Student: The target is the flagellar export protein FliJ: MMSKDLKKLRSLKEIAELSLTAELAKLAAIKREEEGPKARLREIDAARAQRVQHVGASDGFDMASLMGADTAWHRWVEKEKRQALRDLAQIAERRETQLGQTRKAFGKKDALDRLTERHTGKM

The starting design is a 67-residue minibinder: SRRAELEQDLQFVIELEVDAERIYDAFEEAAKGSSEKLRKRIRDSRQDVREWIALLIKILREEIRAV

Folding the sequences together gives this model.
Amino acid sequence: MMSKDLKKLRSLKEIAELSLTAELAKLAAIKREEEGPKARLREIDAARAQRVQHVGASDGFDMASLMGADTAWHRWVEKEKRQALRDLAQIAERRETQLGQTRKAFGKKDALDRLTERHTGKM
Amino acid sequence: SRRAELEQDLQFVIELEVDAERIYDAFEEAAKGSSEKLRKRIRDSRQDVREWIALLIKILREEIRAV
């Protein structure tokens, strides 16, 4: 009776550990998803800094044409930045939901450990 | 409160039952085409887990009632 109960307990603890491991893996995957939009923001910031240097150095060009091209470029940059920030916000919402699920899985494993330790000690 | 802690533990065990069913469904699906010996070991393990969960639920309900 007691030896059979201990074997059954091992399988149950393995299930709780698998569940927690799966939730941790999901959280890690979401963190990896953030790298794309973060890299895009870094590229945009670098391109903006580089362009400011080049525009400040240029001369001899038609100023109306240059100002029009500069305005279009800034509009494009702001559009791209807004999209990357929207992507990050959506991922952040998913990360917070997944963090809640991961905390719950930890709570389930902790509760199982406490309950089985108490009741196997009685056996 | 002690009652609230016991009720949270009960909820966690009930949710763990759902998790276990999903995991064993996946194990049995993956074992299709495997030996009958392997499939039987999976079913036996599934039954063992069900029995433990039922026992924990029973114990928790008794403790909640005693509070």
């Amino acid at each position: 009776m007691m030896s059979k109960d201990l074997k059954k307990l091992r399988s149950l603890k393995e299930i709780a550990e698998l569940s927690l491991t799966a939730e941790l893996a999901k959280l890690a995957a979401i963190k990896r998803e953030e790298e794309g939009p973060k890299a895009r923001l870094r590229e945009i910031d670098a391109a903006r800094a580089q362009r400011v240097q080049h525009v400040g150095a240029s001369d001899g060009f038609d100023m109306a044409s240059l100002m029009g091209a500069d305005t279009a470029w800034h509009r494009w940059v702001e559009k791209e930045k807004r999209q990357a920030l929207r992507d990050l916000a959506q991922i952040a919402e998913r990360r917070e939901t997944q963090l809640g699920q991961t905390r719950k899985a930890f709570g389930k494993k902790d509760a199982l450990d406490r309950l089985t330790e108490r009741h196997t000690g009685k056996m | 409160s002690r009652r609230a802690e016991l009720e949270q533990d009960l909820q966690f065990v009930i949710e763990l039952e759902v998790d276990a069913e999903r995991i064993y469904d996946a194990f049995e699906e993956a074992a299709k085409g495997s030996s009958e010996k392997l499939r039987k070991r999976i079913r036996d393990s599934r039954q063992d887990v069900r029995e433990w969960i039922a026992l924990l639920i029973k114990i928790l309900r008794e403790e909640i009632r005693a509070v």

How does it sit?

Tutor: Two binder helices lie against helices of FliJ. On the first, F12, L16, I23 and Y24 pack against the target, while D9, E15 and D19 form salt bridges. The second contributes nonpolar residues such as V49, W52, I53 and L60, with salt bridges from E51 and E63. All structures and binding effects here are computed, not measured.

Student: Binder L56 only grazes target L12, L112, L115 and T116. What does L56→I do?

Tutor: Computed binding goes down sharply, and no reliable pose emerges. Those light contacts don't explain it, though isoleucine branches nearer the backbone and may fit the helix less well.

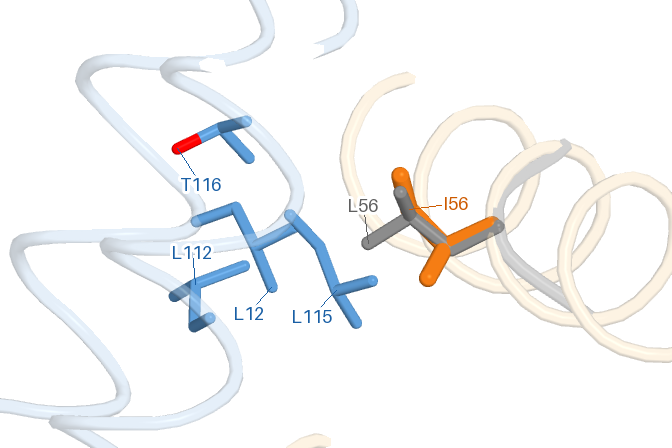
L56→I overlaid on the earlier pose, with the old side chain gray, the new one orange, and target L12, L112, L115 and T116 blue. Throughout, dashed lines are the polar contacts of just the one model drawn; the description keeps to bonds found in a majority of the models.

Student: Binder L16 rests against target A16 and K108. How about L16→R?

Tutor: Predicted affinity is far lower, and the binder's placement is uncertain. A long, positive side chain probably suits neither the nonpolar contact nor the neighboring lysine.

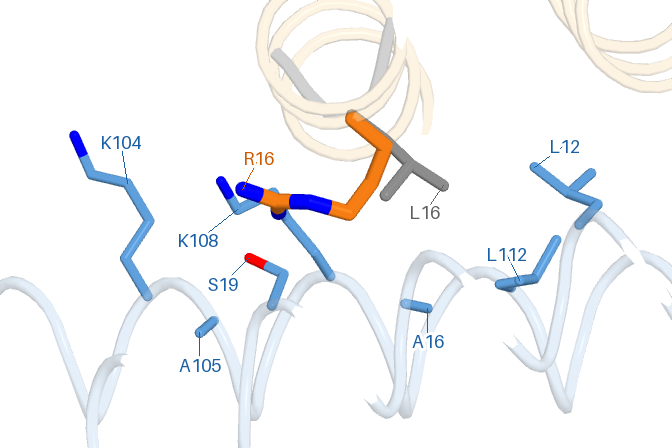
L16→R overlaid on the earlier pose, near target L12, A16, K108 and L112.

Student: And E63→M, at the binder's salt bridge to target R118?

Tutor: That variant is far inferior by the score, with no dependable pose. Methionine offers length but no charge, so the lost pairing is the likely cause.

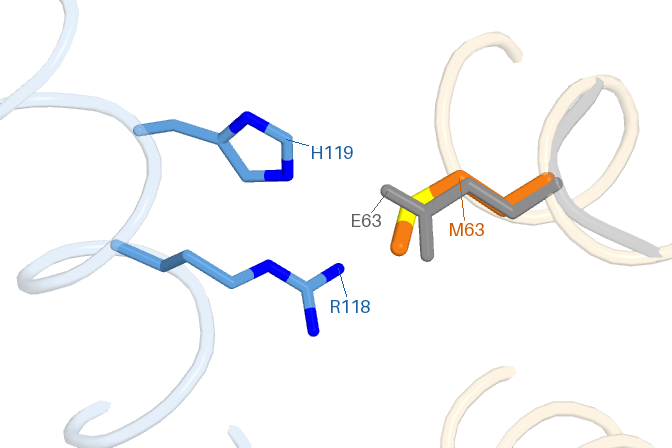
E63→M overlaid on the earlier pose, beside target R118 and H119.

Student: Binder E15 pairs with target K104. What happens with E15→D?

Tutor: It is predicted to bind much more weakly, and its position is unresolved. Aspartate keeps the charge but is one carbon shorter, which may cost reach or helix stability.

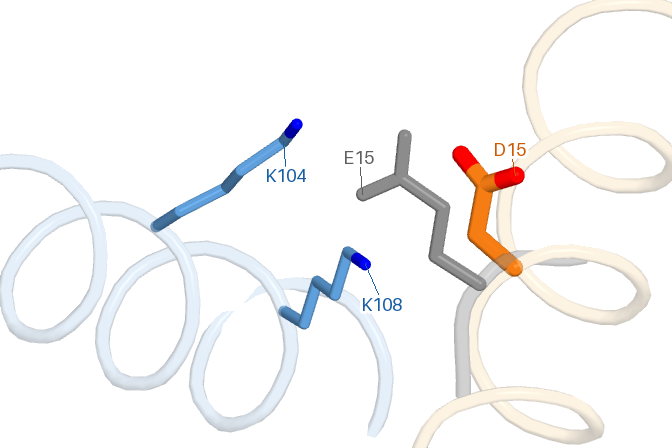
E15→D with target K104 and K108.

Student: Binder D19 hydrogen-bonds to target S19 and forms a salt bridge with target K108. What of D19→N?

Tutor: Computed binding falls steeply, leaving no trustworthy pose. Asparagine is similar in size and can still hydrogen-bond, so the charge seems to be what matters.

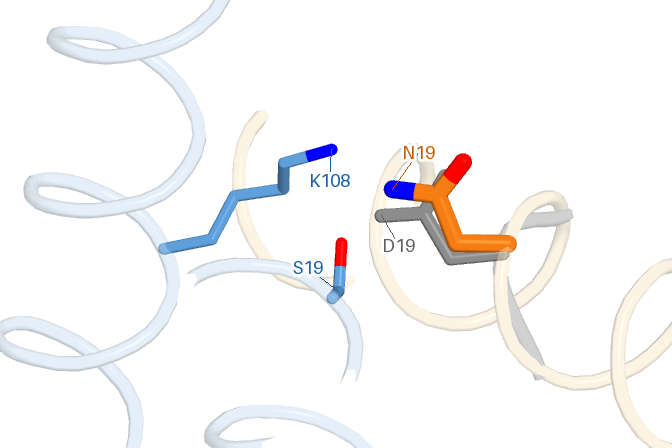
D19→N overlaid on the earlier pose, by target S19 and K108.

Student: Binder F12 lies across target K104, G107, K108 and A111. How does F12→Q fare?

Tutor: Its predicted affinity is much lower, with no clear placement. The target's small glycine and alanine probably leave a hollow that a ring covers better than a polar amide.

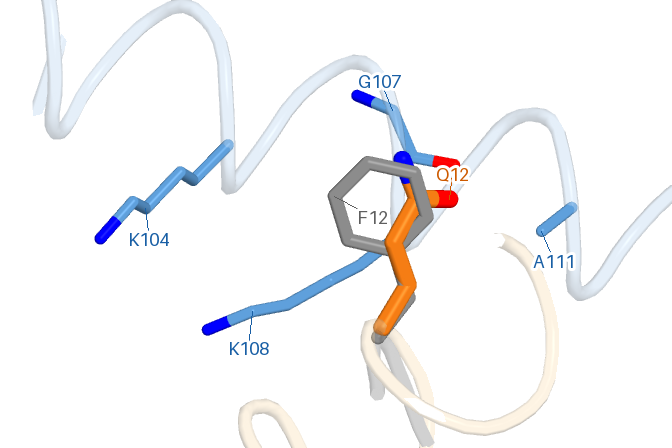
F12→Q against target K104, G107, K108 and A111.

Student: And F12→L, on that same patch?

Tutor: It is inferior to the start by the score, though less severely, and again the pose is uncertain. Nonpolar character apparently supplies only part of what the broad ring offers.

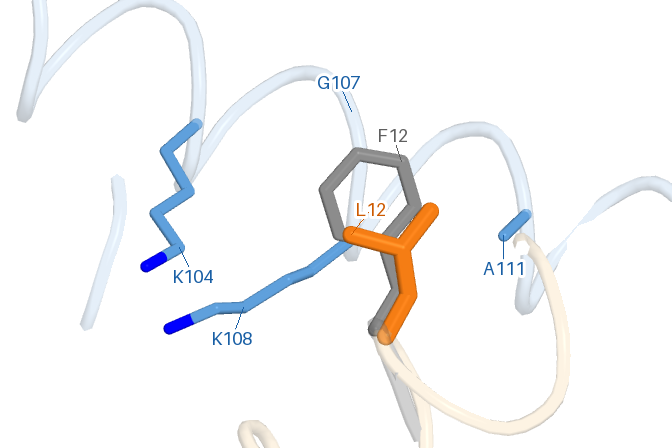
F12→L against target K104, G107, K108 and A111.

Student: Binder W52 touches target D5, K8, L9 and L12, and hydrogen-bonds to that aspartate's backbone. What does W52→R give?

Tutor: Computed binding drops a long way, without a credible pose. Arginine presumably sits poorly beside two leucines and a lysine. The start remains the incumbent, our best design so far.

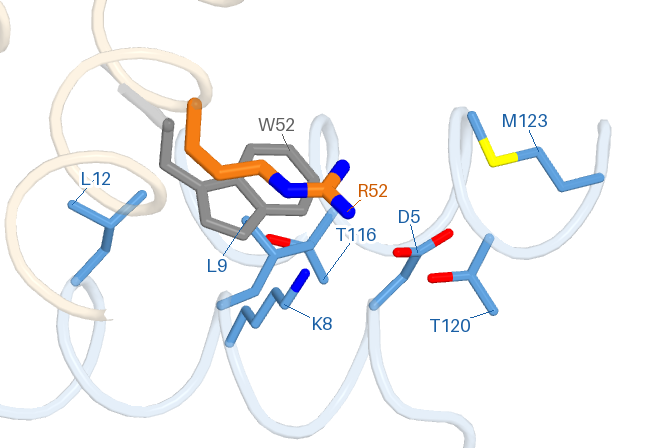
W52→R near target D5, K8, L9 and L12.

Student: Next door, binder I53 contacts target L12. What about I53→L?

Tutor: This variant is predicted to bind more tightly and becomes the incumbent. Leucine keeps that contact, and binder F27 now meets target L18. Leucine's shape or greater helix preference may help both helices settle.

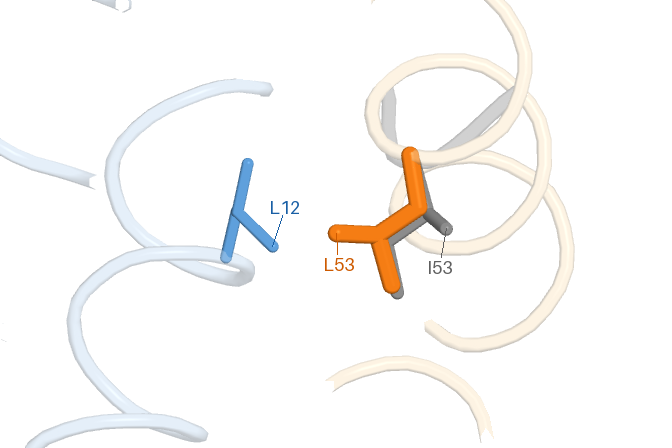
I53→L beside target L12.

Student: With binder F27 now on target L18, what does adding F27→W do?

Tutor: Predicted affinity is about the same, so F27 stays. Tryptophan reaches target I15 as well as L18, and binder I59 meets target H119, but binder I23 loses target L18. The gains and loss may cancel.

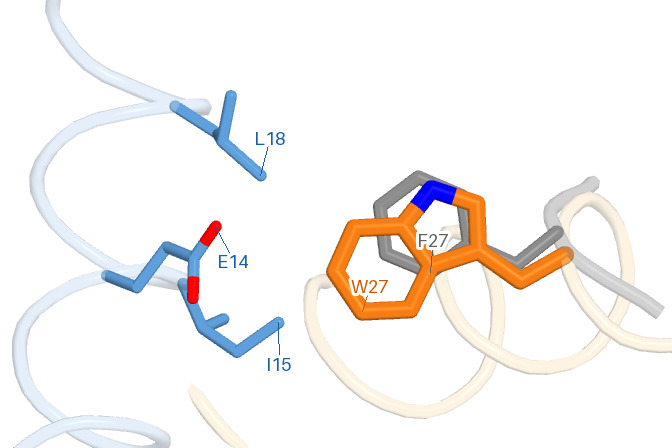
F27→W with target E14, I15 and L18.

Student: Binder D48 leans on target K8. How does D48→L compare?

Tutor: Computed binding goes down, so D48 stays. Leucine still touches that lysine and binder I59 gains target H119, but binder D19, I23 and W52 lose their respective contacts with target S19, L18 and H119. An acid probably suits this lysine-rich stretch better.

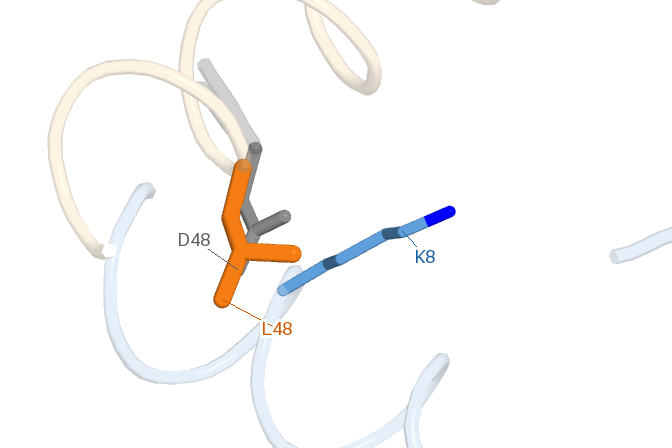
D48→L beside target K8.

Student: In the incumbent, W52 contacts target K8, L9, L12 and H119. What follows from W52→I?

Tutor: Predicted affinity is higher, and the mutation joins I53→L in the incumbent. Isoleucine keeps the first three contacts, while binder I59 takes up target H119. Binder E15 gains packing and a salt bridge with target K108, although binder D19 loses its hydrogen bond to target S19. Taken with the arginine result, this suggests the site needs nonpolar packing more than a large ring.

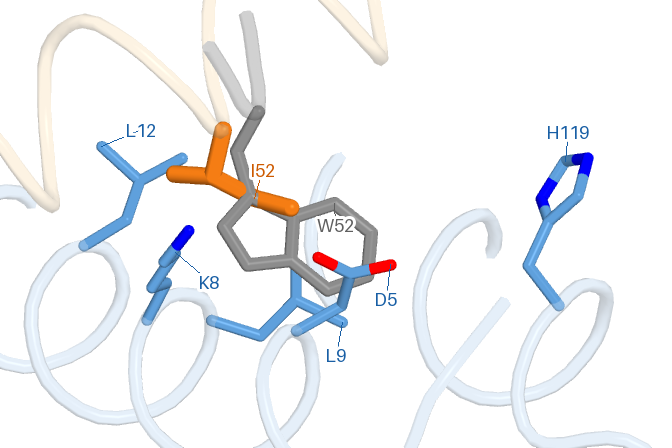
W52→I among target D5, K8, L9, L12 and H119.

Student: Binder V13 just brushes target L115. And V13→I?

Tutor: It is superior by the score and is carried forward too. Isoleucine packs against target A111 and L112, so its extra carbon plausibly fills a gap. Binder D9 also gains target A111, and binder L16 trades target K108 for target L12, while binder E15 loses its salt bridge to that lysine.

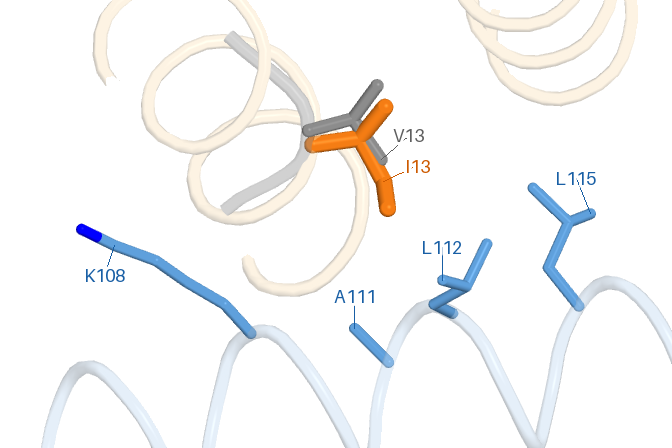
V13→I with target K108, A111, L112 and L115.

Student: Binder F27 still sits on target L18. What does F27→L change?

Tutor: Computed binding is essentially unchanged, and the incumbent stands. Leucine makes no lasting target contact, which suggests that this position contributes little.

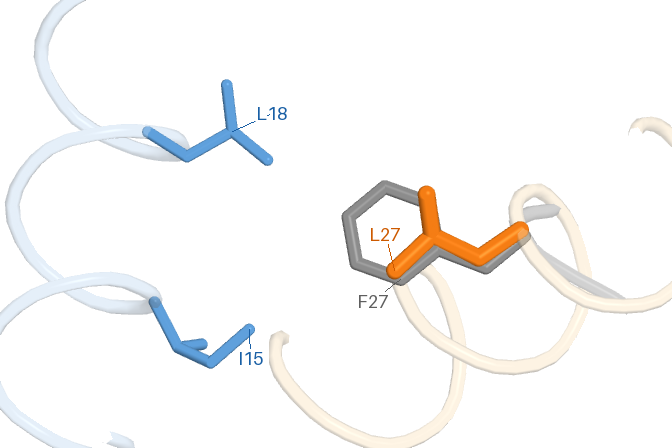
F27→L near target I15 and L18.

Student: Binder E63 now hydrogen-bonds to target H119 besides pairing with target R118. How does E63→L do?

Tutor: It is predicted to bind far more weakly. Leucine scarcely reaches the arginine, and binder I13 shifts from target A111 to target L115. As with methionine, a nonpolar side chain seems unable to replace the acid.

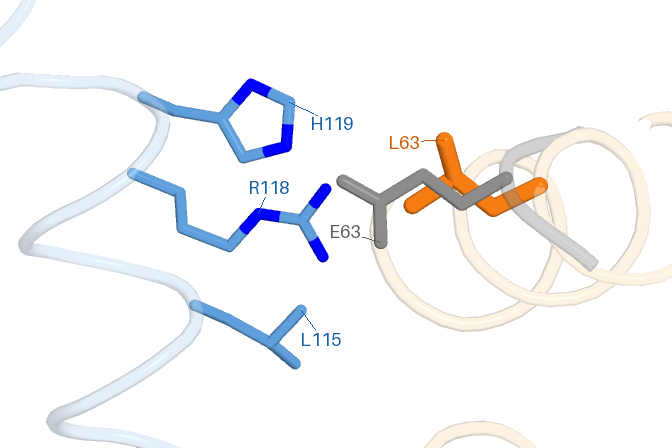
E63→L with target L115, R118 and H119.

Student: Binder D9 touches target A111 and forms a salt bridge with target R114. What about D9→H?

Tutor: Predicted affinity is far lower, and the binder cannot be placed reliably. Histidine is bulkier and mostly neutral, so it probably forfeits the salt bridge.

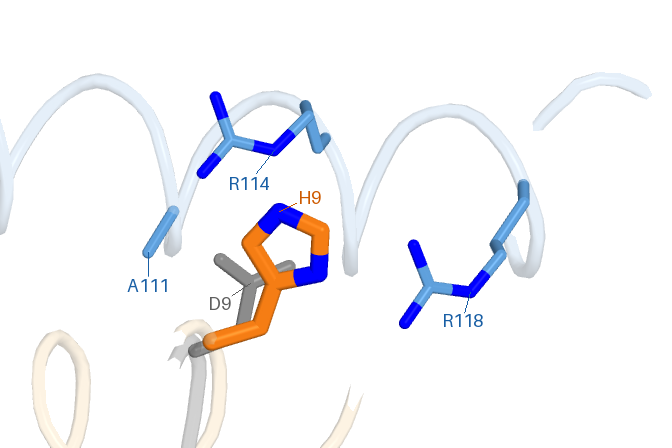
D9→H overlaid on the earlier pose, near target A111, R114 and R118.

Student: Where does that leave the design?

Tutor: The overall best is V13→I/W52→I/I53→L: SRRAELEQDLQFIIELEVDAERIYDAFEEAAKGSSEKLRKRIRDSRQDVREILALLIKILREEIRAV

It is predicted to bind far more tightly than the start, and its interface is modelled with confidence.

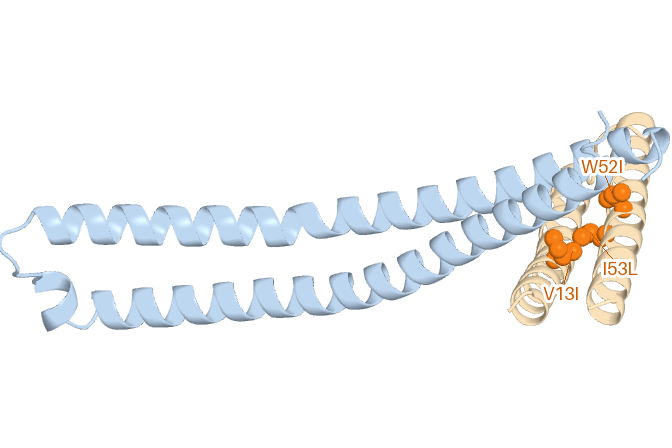
The final complex, with the target pale blue, the binder pale orange and V13→I/W52→I/I53→L as orange spheres.

Student: So what does FliJ want from a binder?

Tutor: The predictions favor a closely fitted nonpolar center bordered by acids. On the binder's first helix, that means the F12 ring over target G107 and A111, I13 against target A111 and L112, and L16 against target L12 and A16. On the second, it means I52 and L53 around target L12, and L56 on target L115. Shape matters site by site: leucine is preferred to isoleucine at binder positions 53 and 56, while isoleucine serves well at 13 and 52.

Around that center, binder D9, E15, D19, D48 and E63 pair with target R114, K104, K108, K7 and R118, respectively. The predictions argue against neutralizing those acids, shortening E15, replacing the F12 ring with glutamine or leucine, or putting arginine at binder position 16 or 52. Binder position 27 is more forgiving, accepting phenylalanine, tryptophan or leucine about equally.